# A minibinder interface on a DUF4365 domain-containing protein

## The target and its site

The target is a DUF4365 domain-containing protein from Micromonosporaceae, possibly just one domain of it.

Target sequence: MAETWQKEQISRAFVHANVASAQEGMTIGDWDVDKDGVDVTIRKGGLMVDIQLKCTQALPRVGDHHTFDLDIPTYNKLRVVERCAPGYLVVIVVPPDIDKWLSHELEHTVMRCVGFYGCIQGSPEVSNQATISIKMPITNRFDRDALAMMMEHSRHKTLGLPWGLMA

Starting binder, 80 residues: MLNFSEKNKEKMREYIKDYKEFKKGKIPASEEFEIFLEVLGIVHGFTDEEIERLKNRPRSEKELERYFENIYYIVKEILR

Predicted complex (target, then binder):
């Protein structure tokens, strides 16, 4: 059974790999610097994206969404609109067997991580729950394309422009 | 990859100096904001209209400090 600190390490490595391979040049800041619901900030040319990172060994699917049970304190920090950068929940899924996390082959190494994301900024206050189920579309795959989209979101937020269908 | 003019690099050096004074408490956030906007425009290539939008958005001092710090690290990397 994988320990919490092991899951943190592998999920951070996956984020680093995606940031390092981003074609437009992104950097990743120090982990755990901001205590207000941000594990790390990713930067591109002055734009910022804030990430709350979670790692799980099982992520349920209901129809066209994955669901993740997020603790209420984190939900309340992440739903705040008055931030200078967009805040995203990123959930990385790893195999139950730690021996399957990395496969070292002759010409490459396979990292068996898959990630999904959601943005809950502006979501309503809720009461009397220890957790809240967050729905993330199955198409919200965390990868280099997601990072590029998140930076465009950051550009809109920086400029005070709408984001989403009205953009 | 991006090439910046010597005039723009000099503005970036001025920003580094001013940011250090801001962190020491020797200039207020309102004064740092003026040079911040100039450098932010250089780094992102924002139009004059986009810079004007940035001037008019309300921000807390905590938010401003975060923006200033972010640009400081980017400018240091550019000038390396």
């Amino acid at each position: 059974m994988a320990e919490t600190w092991q899951k943190e390490q592998i999920s951070r490595a996956f984020v680093h790999a995606n940031v390092a391979s981003a074609q437009e040049g992104m950097t990743i800041g120090d982990w755990d610097v901001d205590k207000d619901g941000v594990d790390v900030t990713i930067r591109k040319g002055g734009l910022m994206v804030d990430i709350q990172l979670k790692c799980t060994q099982a992520l349920p699917r209901v129809g066209d969404h994955h669901t993740f049970d997020l603790d209420i304190p984190t939900y309340n920090k992440l739903r705040v609109v008055e931030r200078c950068a967009p805040g995203y929940l990123v959930v990385i899924v790893v195999p139950p067997d730690i021996d399957k996390w990395l496969s070292h082959e002759l010409e490459h190494t396979v990292m068996r991580c898959v990630g999904f994301y959601g943005c809950i900024q502006g979501s309503p206050e809720v009461s009397n729950q220890a957790t809240i189920s967050i729905k993330m579309p199955i198409t919200n795959r965390f990868d280099r394309d997601a990072l590029a989209m998140m930076m465009e979101h950051s550009r809109h937020k920086t400029l005070g422009l709408p984001w989403g269908l009205m953009a | 990859m991006l090439n910046f003019s010597e005039k723009n690099k000099e503005k970036m050096r001025e920003y580094i100096k001013d940011y250090k004074e801001f962190k020491k408490g020797k200039i207020p956030a309102s004064e740092e904001f003026e040079i911040f906007l100039e450098v932010l425009g250089i780094v992102h290539g924002f139009t004059d209209e986009e810079i004007e939008r940035l001037k008019n958005r309300p921000r807390s001092e905590k938010e401003l400090e975060r923006y200033f710090e972010n640009i400081y690290y980017i400018v240091k990397e550019i000038l390396r």

The site spans the target's strands and turn from T41 to D50, nearby loops including the one bearing C84, and a helix end running from R155 to L161. All structures and binding effects here come from computational models, not experiments. Each mutation is in the binder, and each mutant is compared with the parent, the best design so far.

## Helices 2 and 4 and the adjoining loops

The first mutant combines H44Y and N70E. H44 lies against target G45, G46 and L47, bonding to the L47 backbone, while N70 hydrogen-bonds to target R43 and the G46 backbone. Computed binding goes down, and no reliable pose emerges. Glutamate cannot donate hydrogen bonds as asparagine does, which may matter beside this backbone.

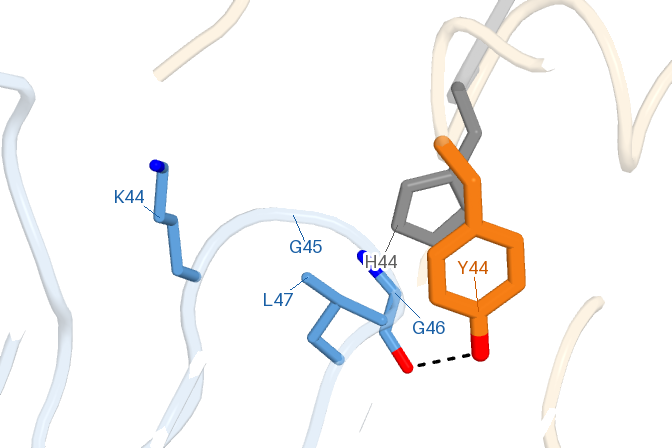
H44Y beside target K44 to L47, with the old side chain gray, the new one orange and the target blue. These views use one predicted model apiece and draw its polar contacts as dashes; the text follows the consensus of the predictions, so the two can differ.

R57K and Y67E alter a loop arginine resting on target G160 and a helix 4 tyrosine covering target M48 and C84. The calculation disfavors the pair and cannot place the binder with confidence. A carboxylate is plausibly a poor cover for those sulfur-containing side chains.

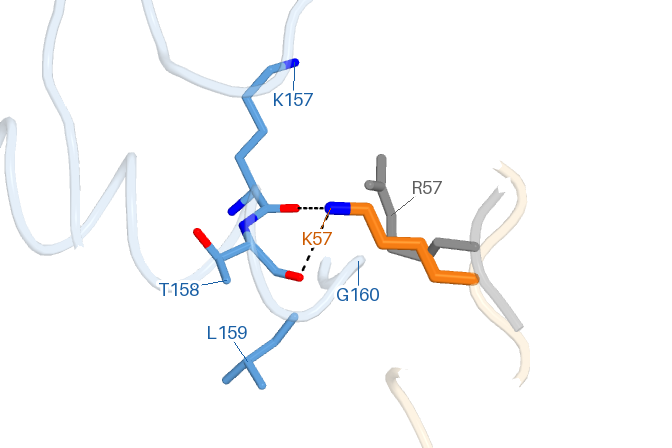
R57K near target K157 to G160.

K62M comes with R66K. K62 only grazes target D36, whereas R66 pairs with target D50, hydrogen-bonds to T41 and lies over M48 and C84. This mutant is predicted to bind more weakly, and its pose is uncertain. Lysine keeps the charge but may not bridge several partners as arginine's flat guanidinium does.

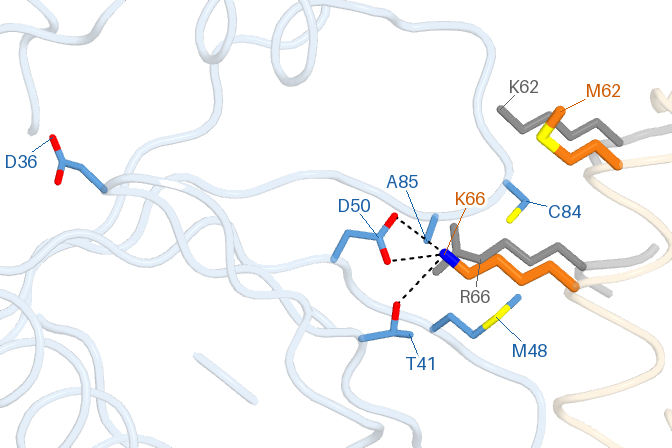
R66K and K62M near target D36, T41, M48, D50 and C84.

F46Y adds a hydroxyl to a loop ring that rests on target R155, and I71A shortens a side chain that brushes target G46. The result is a predicted loss. With no dependable pose, the cause is unresolved, and the starting design remains the parent.

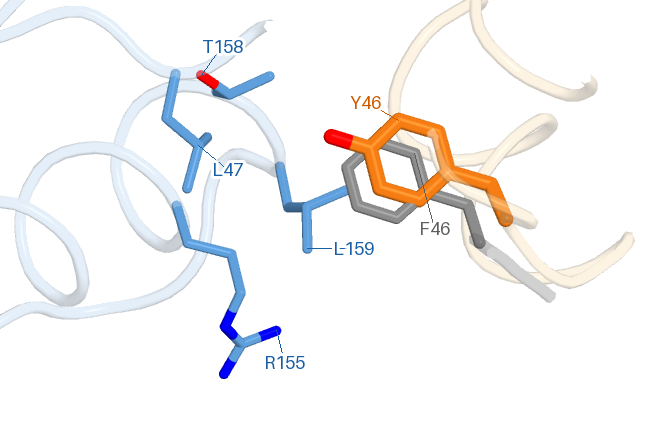
F46Y near target L47, R155, T158 and L159.

## Along the target's G45 turn and L159 helix

R57Q and E63M replace the arginine on target G160 and a helix 4 glutamate at the fringe of target R83 and C84. Computed binding goes up, and both are kept. Q57 reaches target L159 as well as G160, and M63 settles against target E82 and C84. Uncharged side chains may pack more readily on these surfaces.

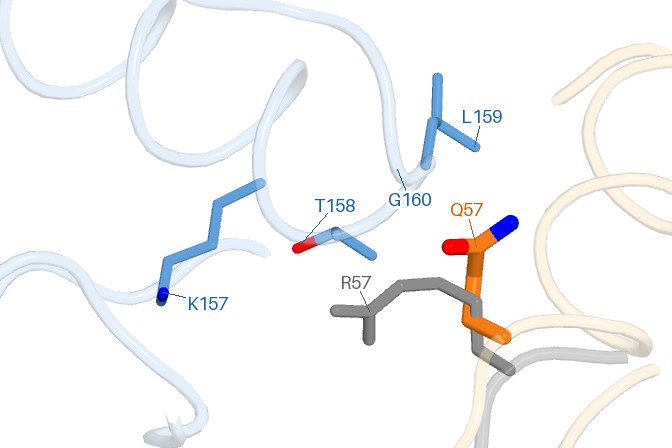
R57Q near target K157 to G160.

Next come H44E and L54V. In this parent, H44 contacts target L47, and L54 in helix 3 contacts target T158 and L159. The predicted gain is large, making this mutant the parent. E44 adds packing and a backbone hydrogen bond at target G46, while V54 retains only T158 and M63 leaves target E82. The new bond is a plausible cause, though neither mutation is tested alone.

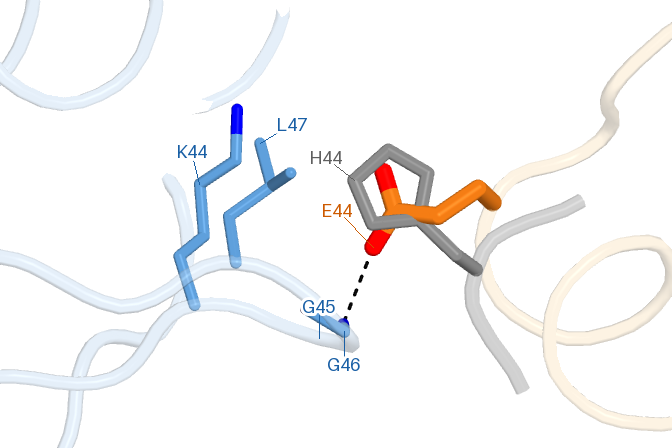
H44E beside target K44 to L47.

E44L, R53F, M63Q and I74L arrive together. E44 bonds to the backbone of target G46, and R53 to that of target L159 and G160. M63 lies on target R83 and C84, and I74 on target G45. The calculation strongly disfavors this mutant. L44 and F53 still pack but cannot make those hydrogen bonds, suggesting that exposed backbone needs polar partners. Q63 and L74 stay in contact, while binder R66 now approaches the like-charged target R43.

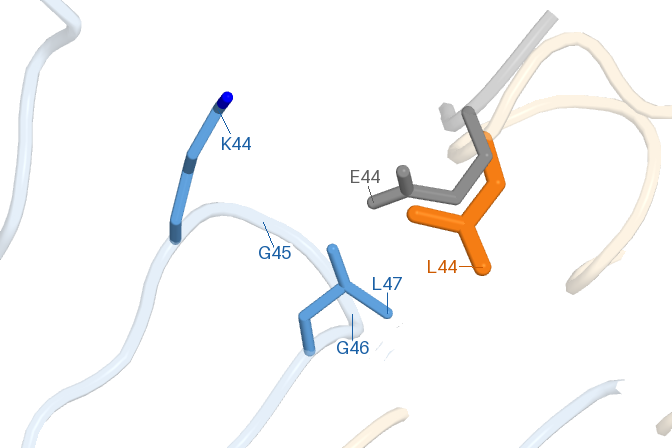
E44L beside target K44 to L47.

I74L, again at target G45, is then paired with E69K, which reverses the charge of a salt-bridge partner of target K35. Predicted binding is essentially unchanged, and the parent stays. L74 keeps its contact and K69 merely skims target W31, so that bridge appears dispensable.

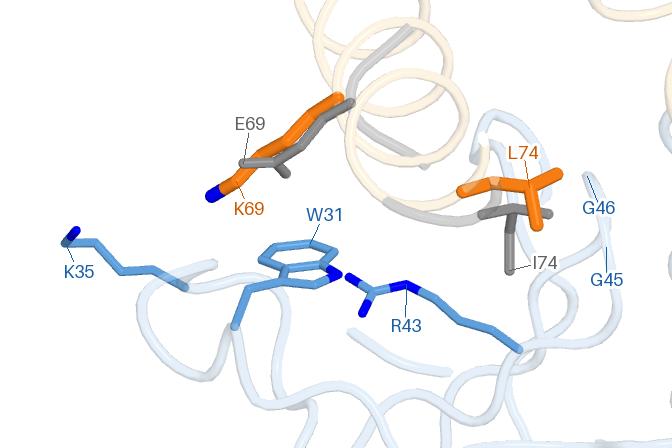
I74L and E69K near target W31, K35, R43, G45 and G46.

E50W and Q57H change a helix 3 glutamate that pairs with target R155 and contacts L159, and the glutamine on target L159 and G160. Computed binding falls sharply, leaving no trustworthy pose. The new rings may be too bulky or rigid for this helix end.

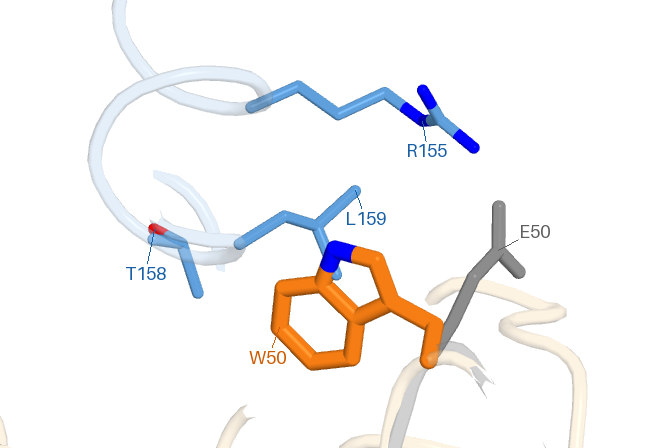
E50W laid onto the parent's pose, near target R155, T158 and L159.

## Helix 4 and its neighbors

Y67H and I74G shrink two side chains. Y67 covers target M48 and C84 and bonds to the C84 backbone, while I74 sits on target G45. The pair is predicted to improve binding and is carried forward. H67 keeps the packing without the bond, and G74 hardly meets the target. Binder F46 and V54 gain contacts with target T158 and L159, so reduced bulk may let the binder seat differently.

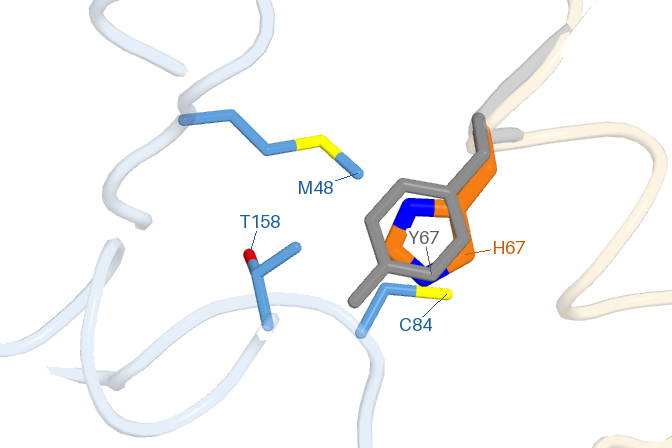
Y67H near target M48, C84 and T158.

The following mutant carries K7E, R59H, I71L and E77N. K7 has no lasting target contact, R59 bonds to the backbone of target T158, I71 skirts target G46, and E77 rests on target T27. The calculation favors it, and all four enter the parent. N77 bonds to the backbone of target G25, E7 and H59 make no stable contact, and L71 remains marginal. The new bond may help, but others to target T158 disappear, so the contacts explain the gain only partly.

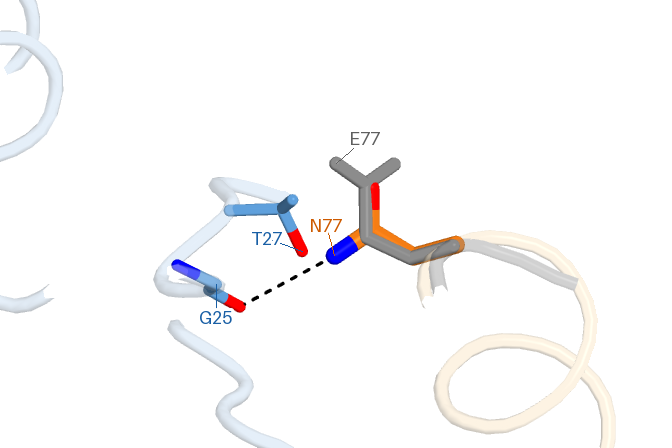
E77N near target G25 and T27.

E50D shortens the partner of target R155, and G74K puts a long side chain where glycine scarcely reaches target G45. A large predicted loss follows. D50 keeps its contact with target L159 but loses the salt bridge. K74 presses on G45, while binder N70 and N77 lose backbone bonds and Y73 leaves target R43. Lysine may be displacing helix 4, although its effect is not isolated.

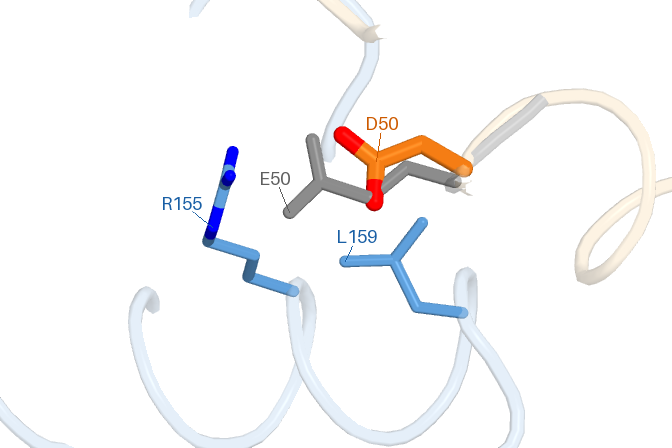
E50D near target R155 and L159.

L71D and N77W replace the leucine at the edge of target G46 and the asparagine bonded to target G25. Computed binding goes down. W77 packs against target G25 and T27 without that bond, and D71 remains peripheral. The lost bond could be responsible, as could aspartate's weaker helix propensity.

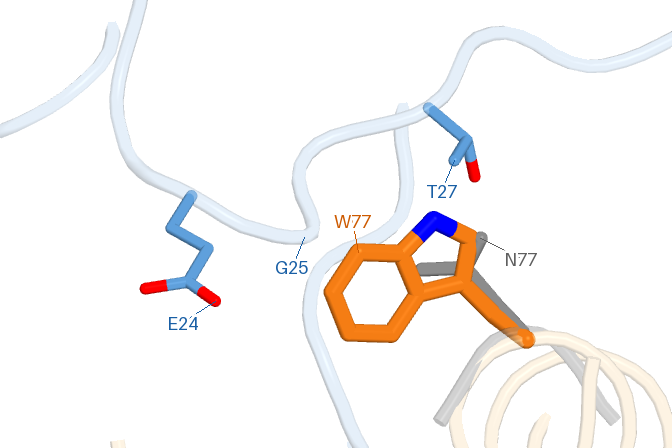
N77W near target E24, G25 and T27.

## The charged contacts

L40E, E44K, K62Q and R66A are made together. L40 touches target G46, E44 bonds to its backbone, and K62 pairs with target D36. R66 now forms salt bridges with target D34, D36 and D50, alongside its T41, M48 and C84 contacts. The mutant is predicted to bind far more weakly. K44 finds a hydrogen bond to target T158, but E40, Q62 and A66 make little or no contact. Leaving the target's acidic cluster unpaired is a likely cause.

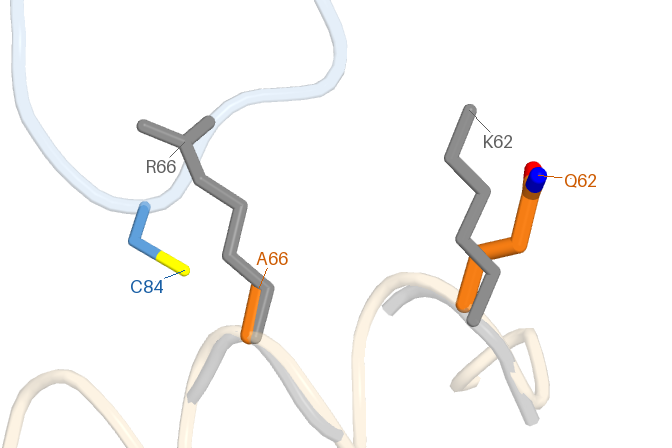
R66A and K62Q near target C84, with the old binder laid onto the new pose.

K62Q returns with H67R, altering the partner of target D36 and the ring on target M48 and C84. Computed binding holds about level, so neither is adopted. Q62 loses the bridge, while R67 leaves M48 and hydrogen-bonds to target T158 and the C84 backbone. Either these effects cancel or K62 matters little, which points toward R66A as the costlier mutation in the previous mutant.

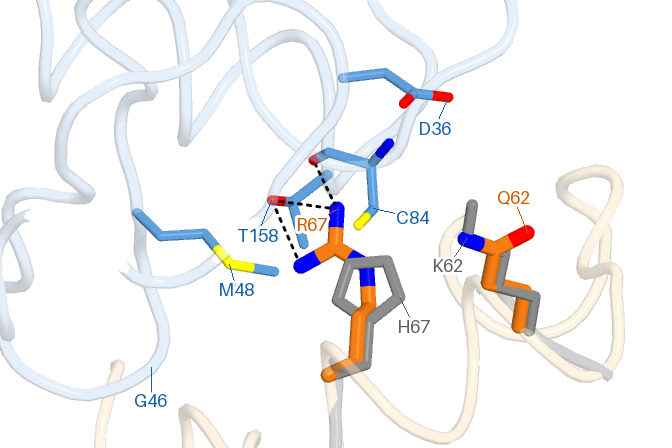
H67R and K62Q near target D36, G46, M48, C84 and T158.

M1I and E50L change the terminal residue, whose backbone bonds to target E24, and the glutamate paired with target R155. There is no appreciable predicted change, and the parent stands. I1 keeps the backbone bond, and L50 contacts target L159 without a salt bridge. Losing that bridge therefore seems insufficient to explain the earlier results with E50W and E50D.

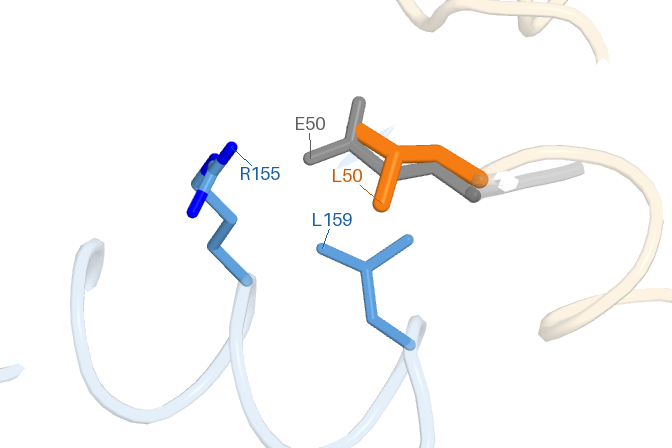
E50L near target R155 and L159.

## The interface as a whole

The best design carries K7E, H44E, L54V, R57Q, R59H, E63M, Y67H, I71L, I74G and E77N. It has a confidently modelled interface and is predicted to bind much more tightly than the starting design.

Final binder: MLNFSEENKEKMREYIKDYKEFKKGKIPASEEFEIFLEVLGIVEGFTDEEIERVKNQPHSEKMLERHFENLYYGVKNILR

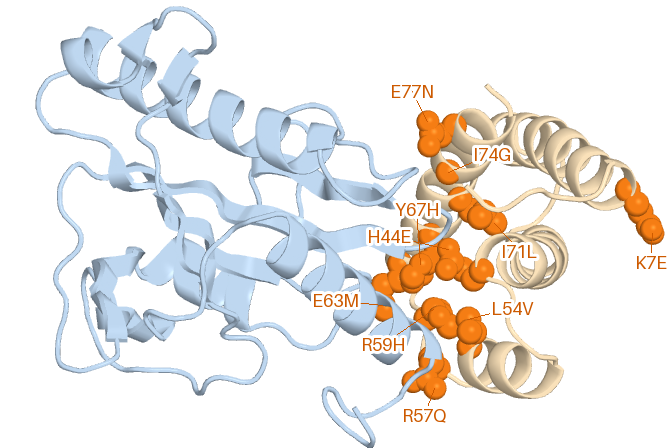
The final complex, with the target pale blue, the binder pale orange and side chains that differ from the start as orange spheres.

Because mutations always come in groups, preferences at single positions are inferences. The predictions favor arginine at binder position 66, facing the target's aspartates, and polar side chains that meet exposed target backbone: E44 at G46, R53 at L159 and G160, N70 at G46 and L47, and N77 at G25. Around these, binder M63 and H67 cover the target's C84 patch, while F46, V54 and Q57 line its helix end. Position 50 accepts glutamate or leucine against target L159, glycine suits position 74, and the salt bridges from positions 50, 62 and 69 appear replaceable.

The calculations disfavor mutants that remove R66, trade backbone-binding side chains for hydrophobic ones, or introduce glutamate at binder 67 or 70, tryptophan at 50 or lysine at 74.